Target, a bacterial DUF4258 domain-containing protein (possibly one domain of it): MWDERLVGAIVRAAREDLQQQKWARDFADKLKERGITISLLNRAIIDADAIVLYRHKGRYVIGFCHERLQIIAAWSPRHPSRWVTSFRRPEVLRYLLRAEDAELLWAKG

Starting binder, a nanobody of 125 residues: EVQLQASGGGFVQPGGSLRLSCAASGYLFRFLPVGWFRQAPGKEREFVSAITPGSKPKTYYADSVKGRFTISRDNSKNTVYLQMNSLRAEDTATYYCAPVEVDDSGNIYYDYDYWGQGTQVTVSS

The site combined a hydrophobic patch with a basic edge. In the starting design, the binder's CDR1 covered the patch, which included the target's helical Leu6, Ala9 and Ile10, along with Leu53, Ile62, Trp75, Pro77 and Leu105. CDR2 met the target's Leu53, Tyr60 and Glu103, while CDR3 ran past its Arg55, Arg59, Arg78 and His79. Residues are numbered sequentially along each chain, without an antibody numbering scheme.

All structures and outcomes here were predicted by a model, and none was tested in the laboratory. Each variant was built on the baseline, the best design up to that point, and compared with it.

## Variant 1: position 114

With tyrosine 114 changed to proline in CDR3, the predicted interface was worse than the baseline's. Tyr114 had rested against the target's Arg78 and His79 and formed a hydrogen bond to the His79 backbone. The variant could not be placed on the target with confidence. Proline lacks both the aromatic face and the hydroxyl of tyrosine, and it restricts the backbone, so lost contacts or an altered loop could have been responsible. Tyr114 stayed.

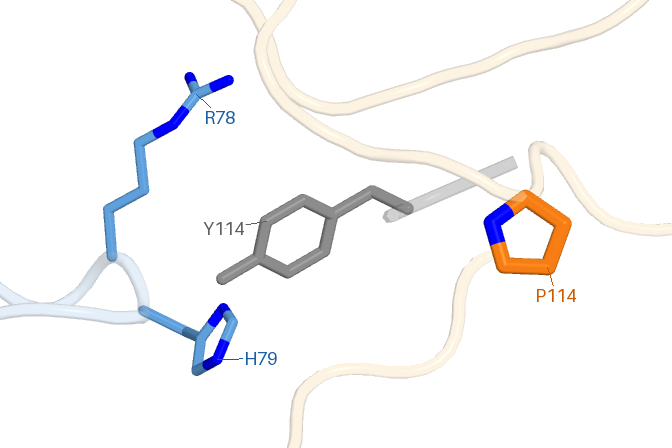
Tyrosine 114 to proline, laid onto the earlier design's pose beside the target's Arg78 and His79, with the old side chain gray, the new one orange and target residues blue. These views use one predicted model apiece and draw its polar contacts as dashes; only those that persist from model to model count as bonds in the text.

## Variant 2: position 28

Changing leucine 28 to tryptophan in CDR1 gave a complex predicted to be less stable. Leu28 had lain against the target's Trp75 and Pro77, and with tryptophan no reliable binding arrangement emerged. The side chain was still hydrophobic, so the size or shape of its double ring may have been the difficulty. The baseline kept leucine.

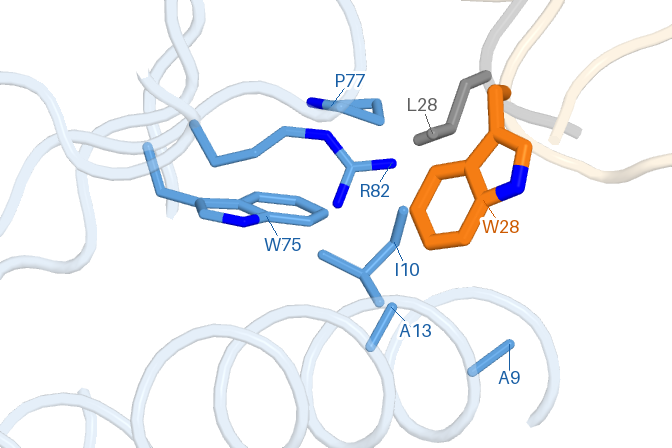
Leucine 28 to tryptophan, with the target's Ala9, Ile10, Ala13, Trp75, Pro77 and Arg82.

## Variant 3: position 30

Arginine 30 to isoleucine, also in CDR1, was expected to weaken binding. Arg30 had touched the target's Leu6, and the variant's position on the target was uncertain. Isoleucine might seem a natural partner for leucine, and the contacts did not explain the loss. Possibly arginine's flexible stem could touch Leu6 while its charged tip stayed in water, which a short, branched side chain could not imitate. Arg30 was retained.

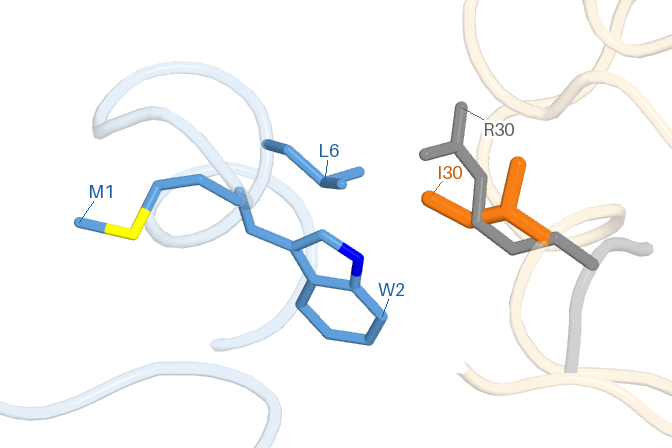
Arginine 30 to isoleucine, near the target's Met1, Trp2 and Leu6.

## Variant 4: position 33

Proline 33 to alanine, at the end of CDR1, gave a better predicted interface than the baseline's. Both residues touched the target's Tyr60, and the gains appeared elsewhere. The binder's Phe31 reached the target's Leu6, its Glu101 met Gly58, and its Val102 formed a backbone-to-backbone hydrogen bond with Gly58. Removing the proline ring may have let the loops settle more closely, while alanine's methyl group preserved the Tyr60 contact. This variant became the baseline.

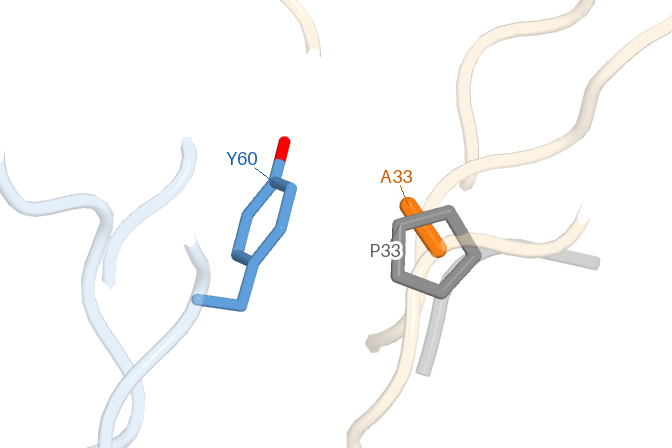
Proline 33 to alanine, beside the target's Tyr60.

## Variant 5: positions 33 and 53

Alanine 33 to leucine in CDR1, together with proline 53 to tyrosine in CDR2, made the modelled complex far less stable. Both original residues had touched the target's Tyr60, and the binder's Pro53 had also met the target's Leu53. The variant had no dependable fit. Two larger side chains may have crowded the same surface, but this pair alone could not show which mattered. Neither change was kept.

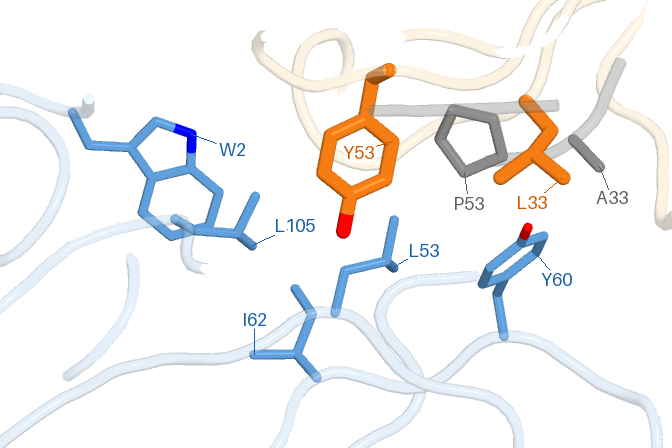
Alanine 33 to leucine and proline 53 to tyrosine, with the target's Trp2, Leu53, Tyr60, Ile62 and Leu105.

## Variant 6: position 53

Proline 53 to tyrosine on its own was predicted to make binding much weaker. The compact fit of this CDR2 proline against the target's Leu53 and Tyr60 again gave way to an uncertain placement. Tyrosine was therefore enough to cause a large loss, which left the effect of Leu33 unknown. Proline probably supplied both a small nonpolar surface and a constraint on the loop's shape, and it stayed.

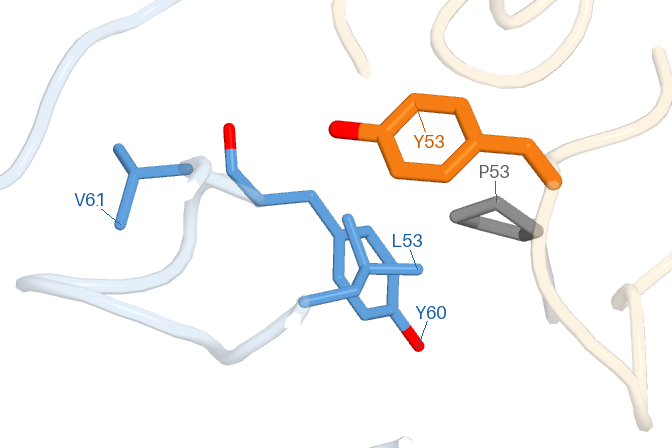
Proline 53 to tyrosine, with the target's Leu53, Tyr60 and Val61.

## Variant 7: positions 28 and 101

With leucine 28 changed to phenylalanine in CDR1 and glutamate 101 to aspartate in CDR3, the computed interface was far better than the baseline's. Phe28 kept leucine's contacts with the target's Trp75 and Pro77 and extended to Ala9, Ile10 and Ala13 on the helix. A single flat ring appeared to span this hydrophobic space, where the bulkier tryptophan had fared poorly in the starting design.

Asp101, though shorter than glutamate, had the same partners: it lay against the target's Gly58 and Arg59 and formed salt bridges with Arg59 and Arg78. The new contacts pointed toward Phe28, but the gain could not be divided between the two changes. Both entered the baseline.

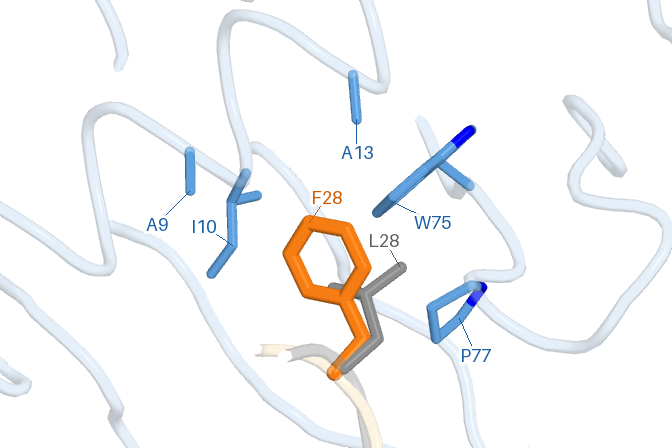
Leucine 28 to phenylalanine, among the target's Ala9, Ile10, Ala13, Trp75 and Pro77.

## Variant 8: position 28

Changing phenylalanine 28 back to leucine, with Asp101 in place, lowered the predicted stability of the complex. Leucine still touched the target's Trp75 and Pro77 but lost Ala9, Ile10 and Ala13. The binder's Tyr27 gained a hydrogen bond to the Ala9 backbone, which was apparently too little to compensate. This isolated a benefit from Phe28, most likely its reach to the helix, without settling whether Asp101 had also helped. Phe28 remained.

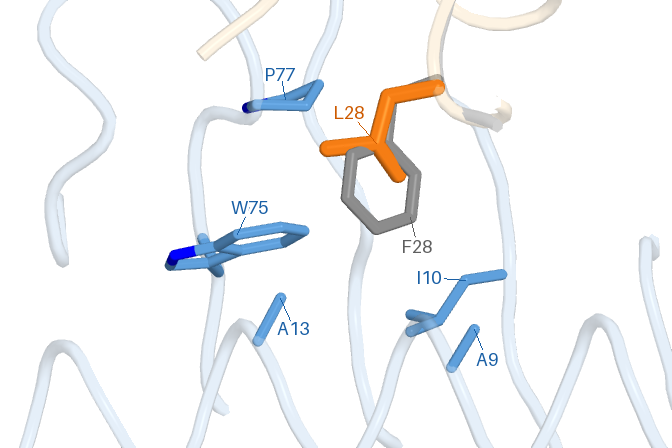
Phenylalanine 28 to leucine, with the target's Ala9, Ile10, Ala13, Trp75 and Pro77.

## Variant 9: position 32

Leucine 32 to aspartate in CDR1 was expected to tighten binding. Leu32 had lain against the target's Arg78 without being able to answer its charge. Aspartate kept that contact and added a salt bridge, and the binder's Tyr114 also came against Arg78. Although position 32 directly followed the hydrophobic Phe31, it faced the basic edge of the site, which probably explained the preference for an acid. Asp32 was carried into the baseline.

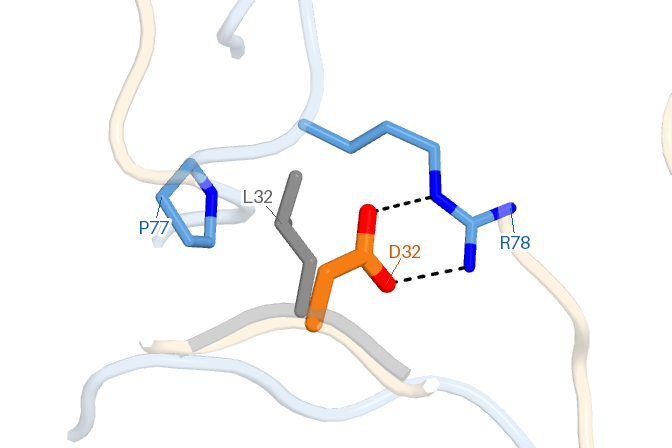
Leucine 32 to aspartate, beside the target's Pro77 and Arg78.

## Variant 10: position 53

Proline 53 to arginine in CDR2 gave a much worse predicted interface than the baseline's. Proline had fitted against the target's Leu53 and Tyr60, whereas the arginine variant found no convincing position. Since an aromatic and a charged replacement had both done badly, the likelier common cause was their bulk or the loss of proline's rigidity. Pro53 was kept.

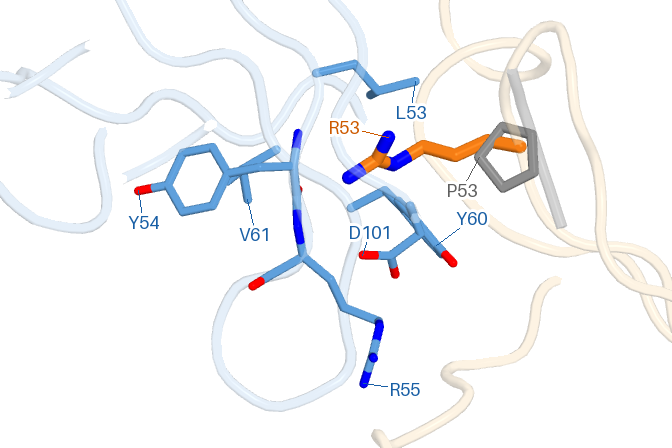
Proline 53 to arginine, laid onto the earlier design's pose near the target's Leu53, Arg55, Tyr60 and Asp101.

## Variant 11: positions 33 and 101

Alanine 33 to glycine in CDR1, combined with aspartate 101 to glutamate in CDR3, left the modelled complex far less stable. Ala33 had touched the target's Tyr60, and Asp101 had bridged its Arg59 and Arg78. No trustworthy arrangement was found for the variant. Glycine removed a methyl group and may have loosened the loop, and glutamate had been compatible with a defined fit in earlier designs. That cast suspicion on glycine, but the changes were not separated, and both were dropped.

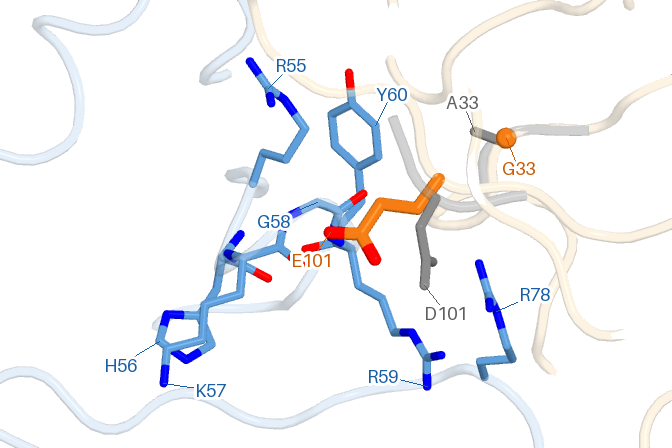
Alanine 33 to glycine and aspartate 101 to glutamate, laid onto the earlier design's pose near the target's Gly58, Arg59, Tyr60 and Arg78.

## Variant 12: positions 27 and 100

Tyrosine 27 to aspartate in CDR1 and valine 100 to glutamate in CDR3 were together predicted to weaken binding greatly. Tyr27, which had faced the target's helix in the starting design, lay against its Arg78 and His79 in this baseline. Asp27 lost those contacts and only grazed the target's Leu6. Glu100 kept valine's backbone hydrogen bond to Arg78 but formed no salt bridge. The added charges thus found no partners, and the missing aromatic ring may have been costly, though neither change was tested alone. The baseline stood.

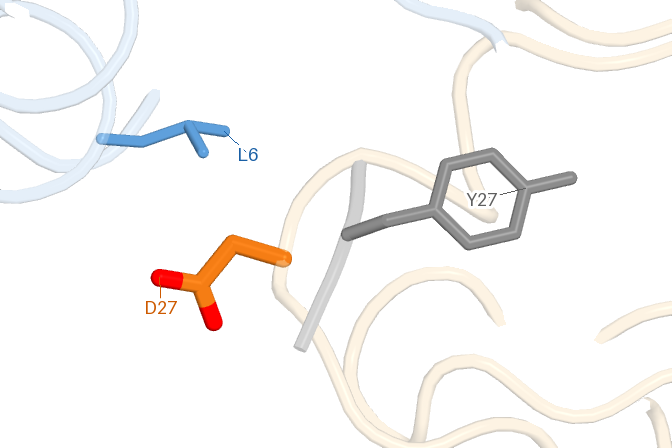
Tyrosine 27 to aspartate near the target's Leu6, with the old binder laid onto the new pose.

## Variant 13: position 28

Phenylalanine 28 to leucine, this time with Asp32 present, gave a predicted interface worse than the baseline's. In this baseline the CDR1 ring touched the target's Leu6, Ala9, Ile10, Ala13, Trp75 and Pro77. Leucine held only Ile10, Trp75 and Pro77. The agreement with variant 8 strengthened the inference that leucine was too small to cover the helix, and Phe28 stayed.

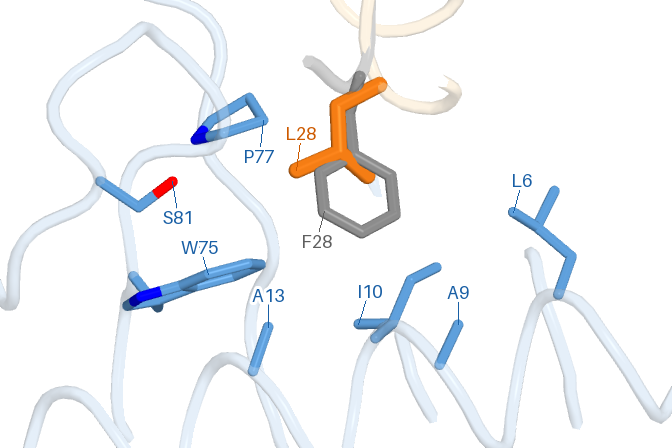
Phenylalanine 28 to leucine, with the target's Leu6, Ala9, Ile10, Ala13, Trp75, Pro77 and Ser81.

## Variant 14: positions 99 and 101

Proline 99 to glutamate and aspartate 101 to glutamate, both in CDR3, sharply reduced the computed stability of the complex. Glu99 kept proline's contact with the target's Arg78 and added a salt bridge to it. Glu101 still met the target's Gly58 and paired with Arg59, but no longer with Arg78. That arginine also lost its salt bridge with the binder's Asp32, its hydrogen bond with the Val100 backbone and its contact with Tyr114.

The binder's Phe31 gained a contact with the target's Trp2, but the network around Arg78 had largely come apart. Competition among acids or a reshaped CDR3 could have been the cause, and neither change could be blamed alone. Both were discarded.

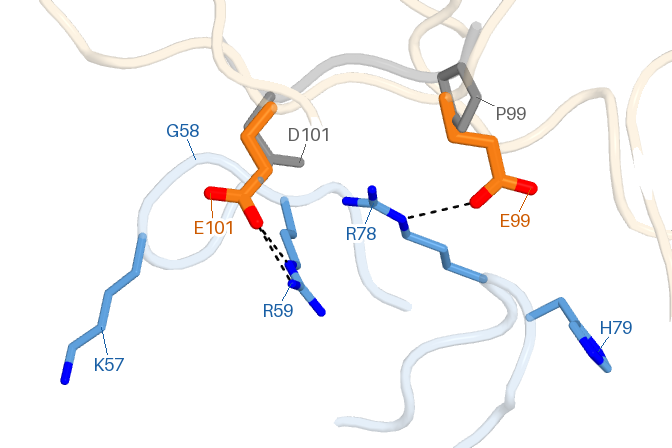
Proline 99 to glutamate and aspartate 101 to glutamate, with the target's Lys57, Gly58, Arg59, Arg78 and His79.

## Variant 15: position 32

Aspartate 32 to arginine in CDR1 was expected to make binding far weaker. It removed the salt-bridge partner of the target's Arg78 and put a long, positive side chain in its place, and the model could no longer settle on a placement. Repulsion was a plausible reason and fitted the whole series: the acid was favored over neutral leucine, and the base did very poorly. Asp32 was retained.

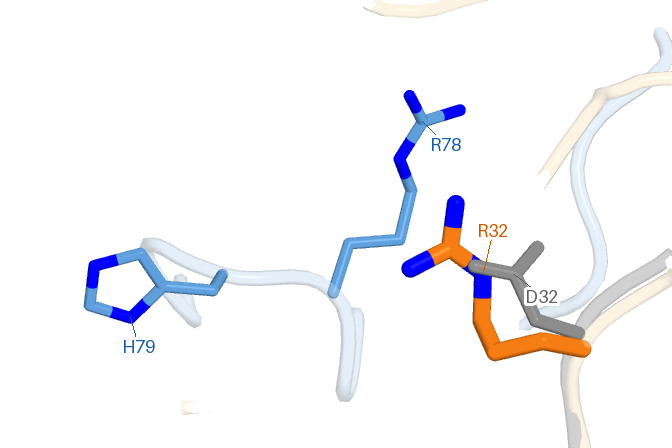
Aspartate 32 to arginine, beside the target's Arg78 and His79.

## Variant 16: position 54

With glycine 54 changed to leucine in CDR2, the predicted interface was about equal to the baseline's. Glycine had only brushed the target's Leu53 and Glu103, whereas leucine lay against the target's Tyr60 and Asp101. The binder's Arg30 also gained a salt bridge with the target's Asp3. These contacts brought no clear benefit, perhaps because a nonpolar side chain beside an acid, or the loss of glycine's flexibility, offset them. The baseline kept Gly54.

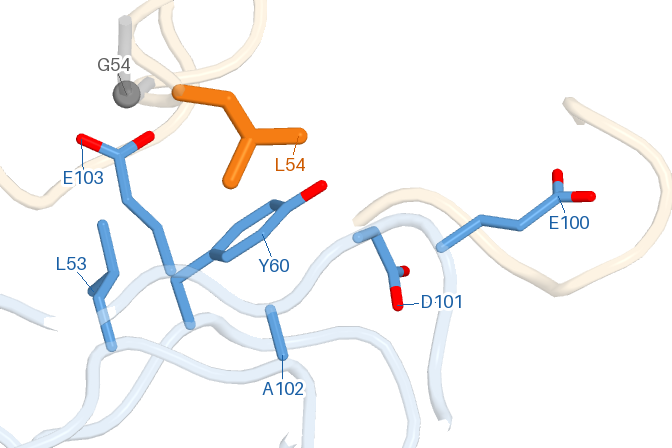
Glycine 54 to leucine, with the target's Leu53, Tyr60, Glu100, Asp101, Ala102 and Glu103.

## The resulting design

The best design overall was variant 9: EVQLQASGGGFVQPGGSLRLSCAASGYFFRFDAVGWFRQAPGKEREFVSAITPGSKPKTYYADSVKGRFTISRDNSKNTVYLQMNSLRAEDTATYYCAPVDVDDSGNIYYDYDYWGQGTQVTVSS

It carried leucine 28 to phenylalanine, leucine 32 to aspartate, proline 33 to alanine and glutamate 101 to aspartate. Its interface was modelled with confidence and was predicted to be far better than that of the starting design.

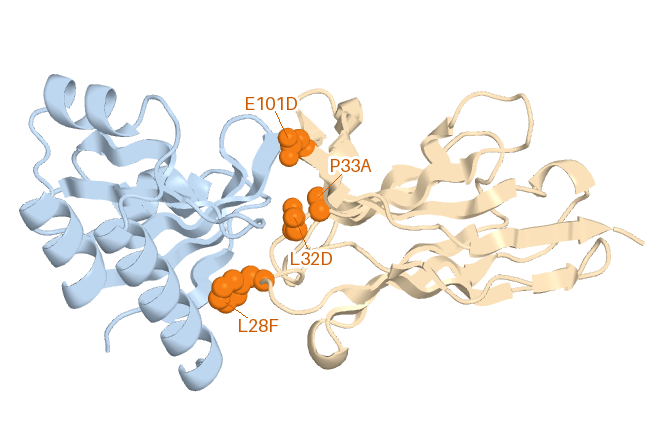
The whole final complex, with the target pale blue, the binder pale orange and the side chains that differ from the start as orange spheres.

## What the target wants from a binder

On the hydrophobic patch, the predictions favored phenylalanine at binder position 28, spanning the target's helix, Trp75 and Pro77. Leucine covered less, and tryptophan did poorly in its one test. The binder's Phe31, never varied, covered the target's Leu6, Ile10, Leu53, Ile62 and Leu105, and arginine was preferred to isoleucine at position 30. Against the target's Tyr60, the favored side chains were compact: alanine at 33 and proline at 53. Leucine at 54 was tolerated without gain.

On the basic edge, the predictions favored precisely placed acids. The binder's Asp32 paired with the target's Arg78, and Asp101 with Arg59 and Arg78, although the advantage of aspartate over glutamate at 101 was never isolated. The binder's Tyr27, Pro99, Tyr114 and the Val100 backbone completed the surroundings of Arg78. Also present throughout, but untested, were the binder's Asp104 and Val102 backbone at the target's Arg55, and its Ser55 at the target's Glu103.

The predictions argued against large side chains at 53, a positive charge at 32 and proline at 114. Glycine at 33 and extra acids at 27, 99 or 100 were suspect, though each appeared only in a losing pair. Added charge was favored where it joined the existing contacts around the target's Arg78 and left them intact.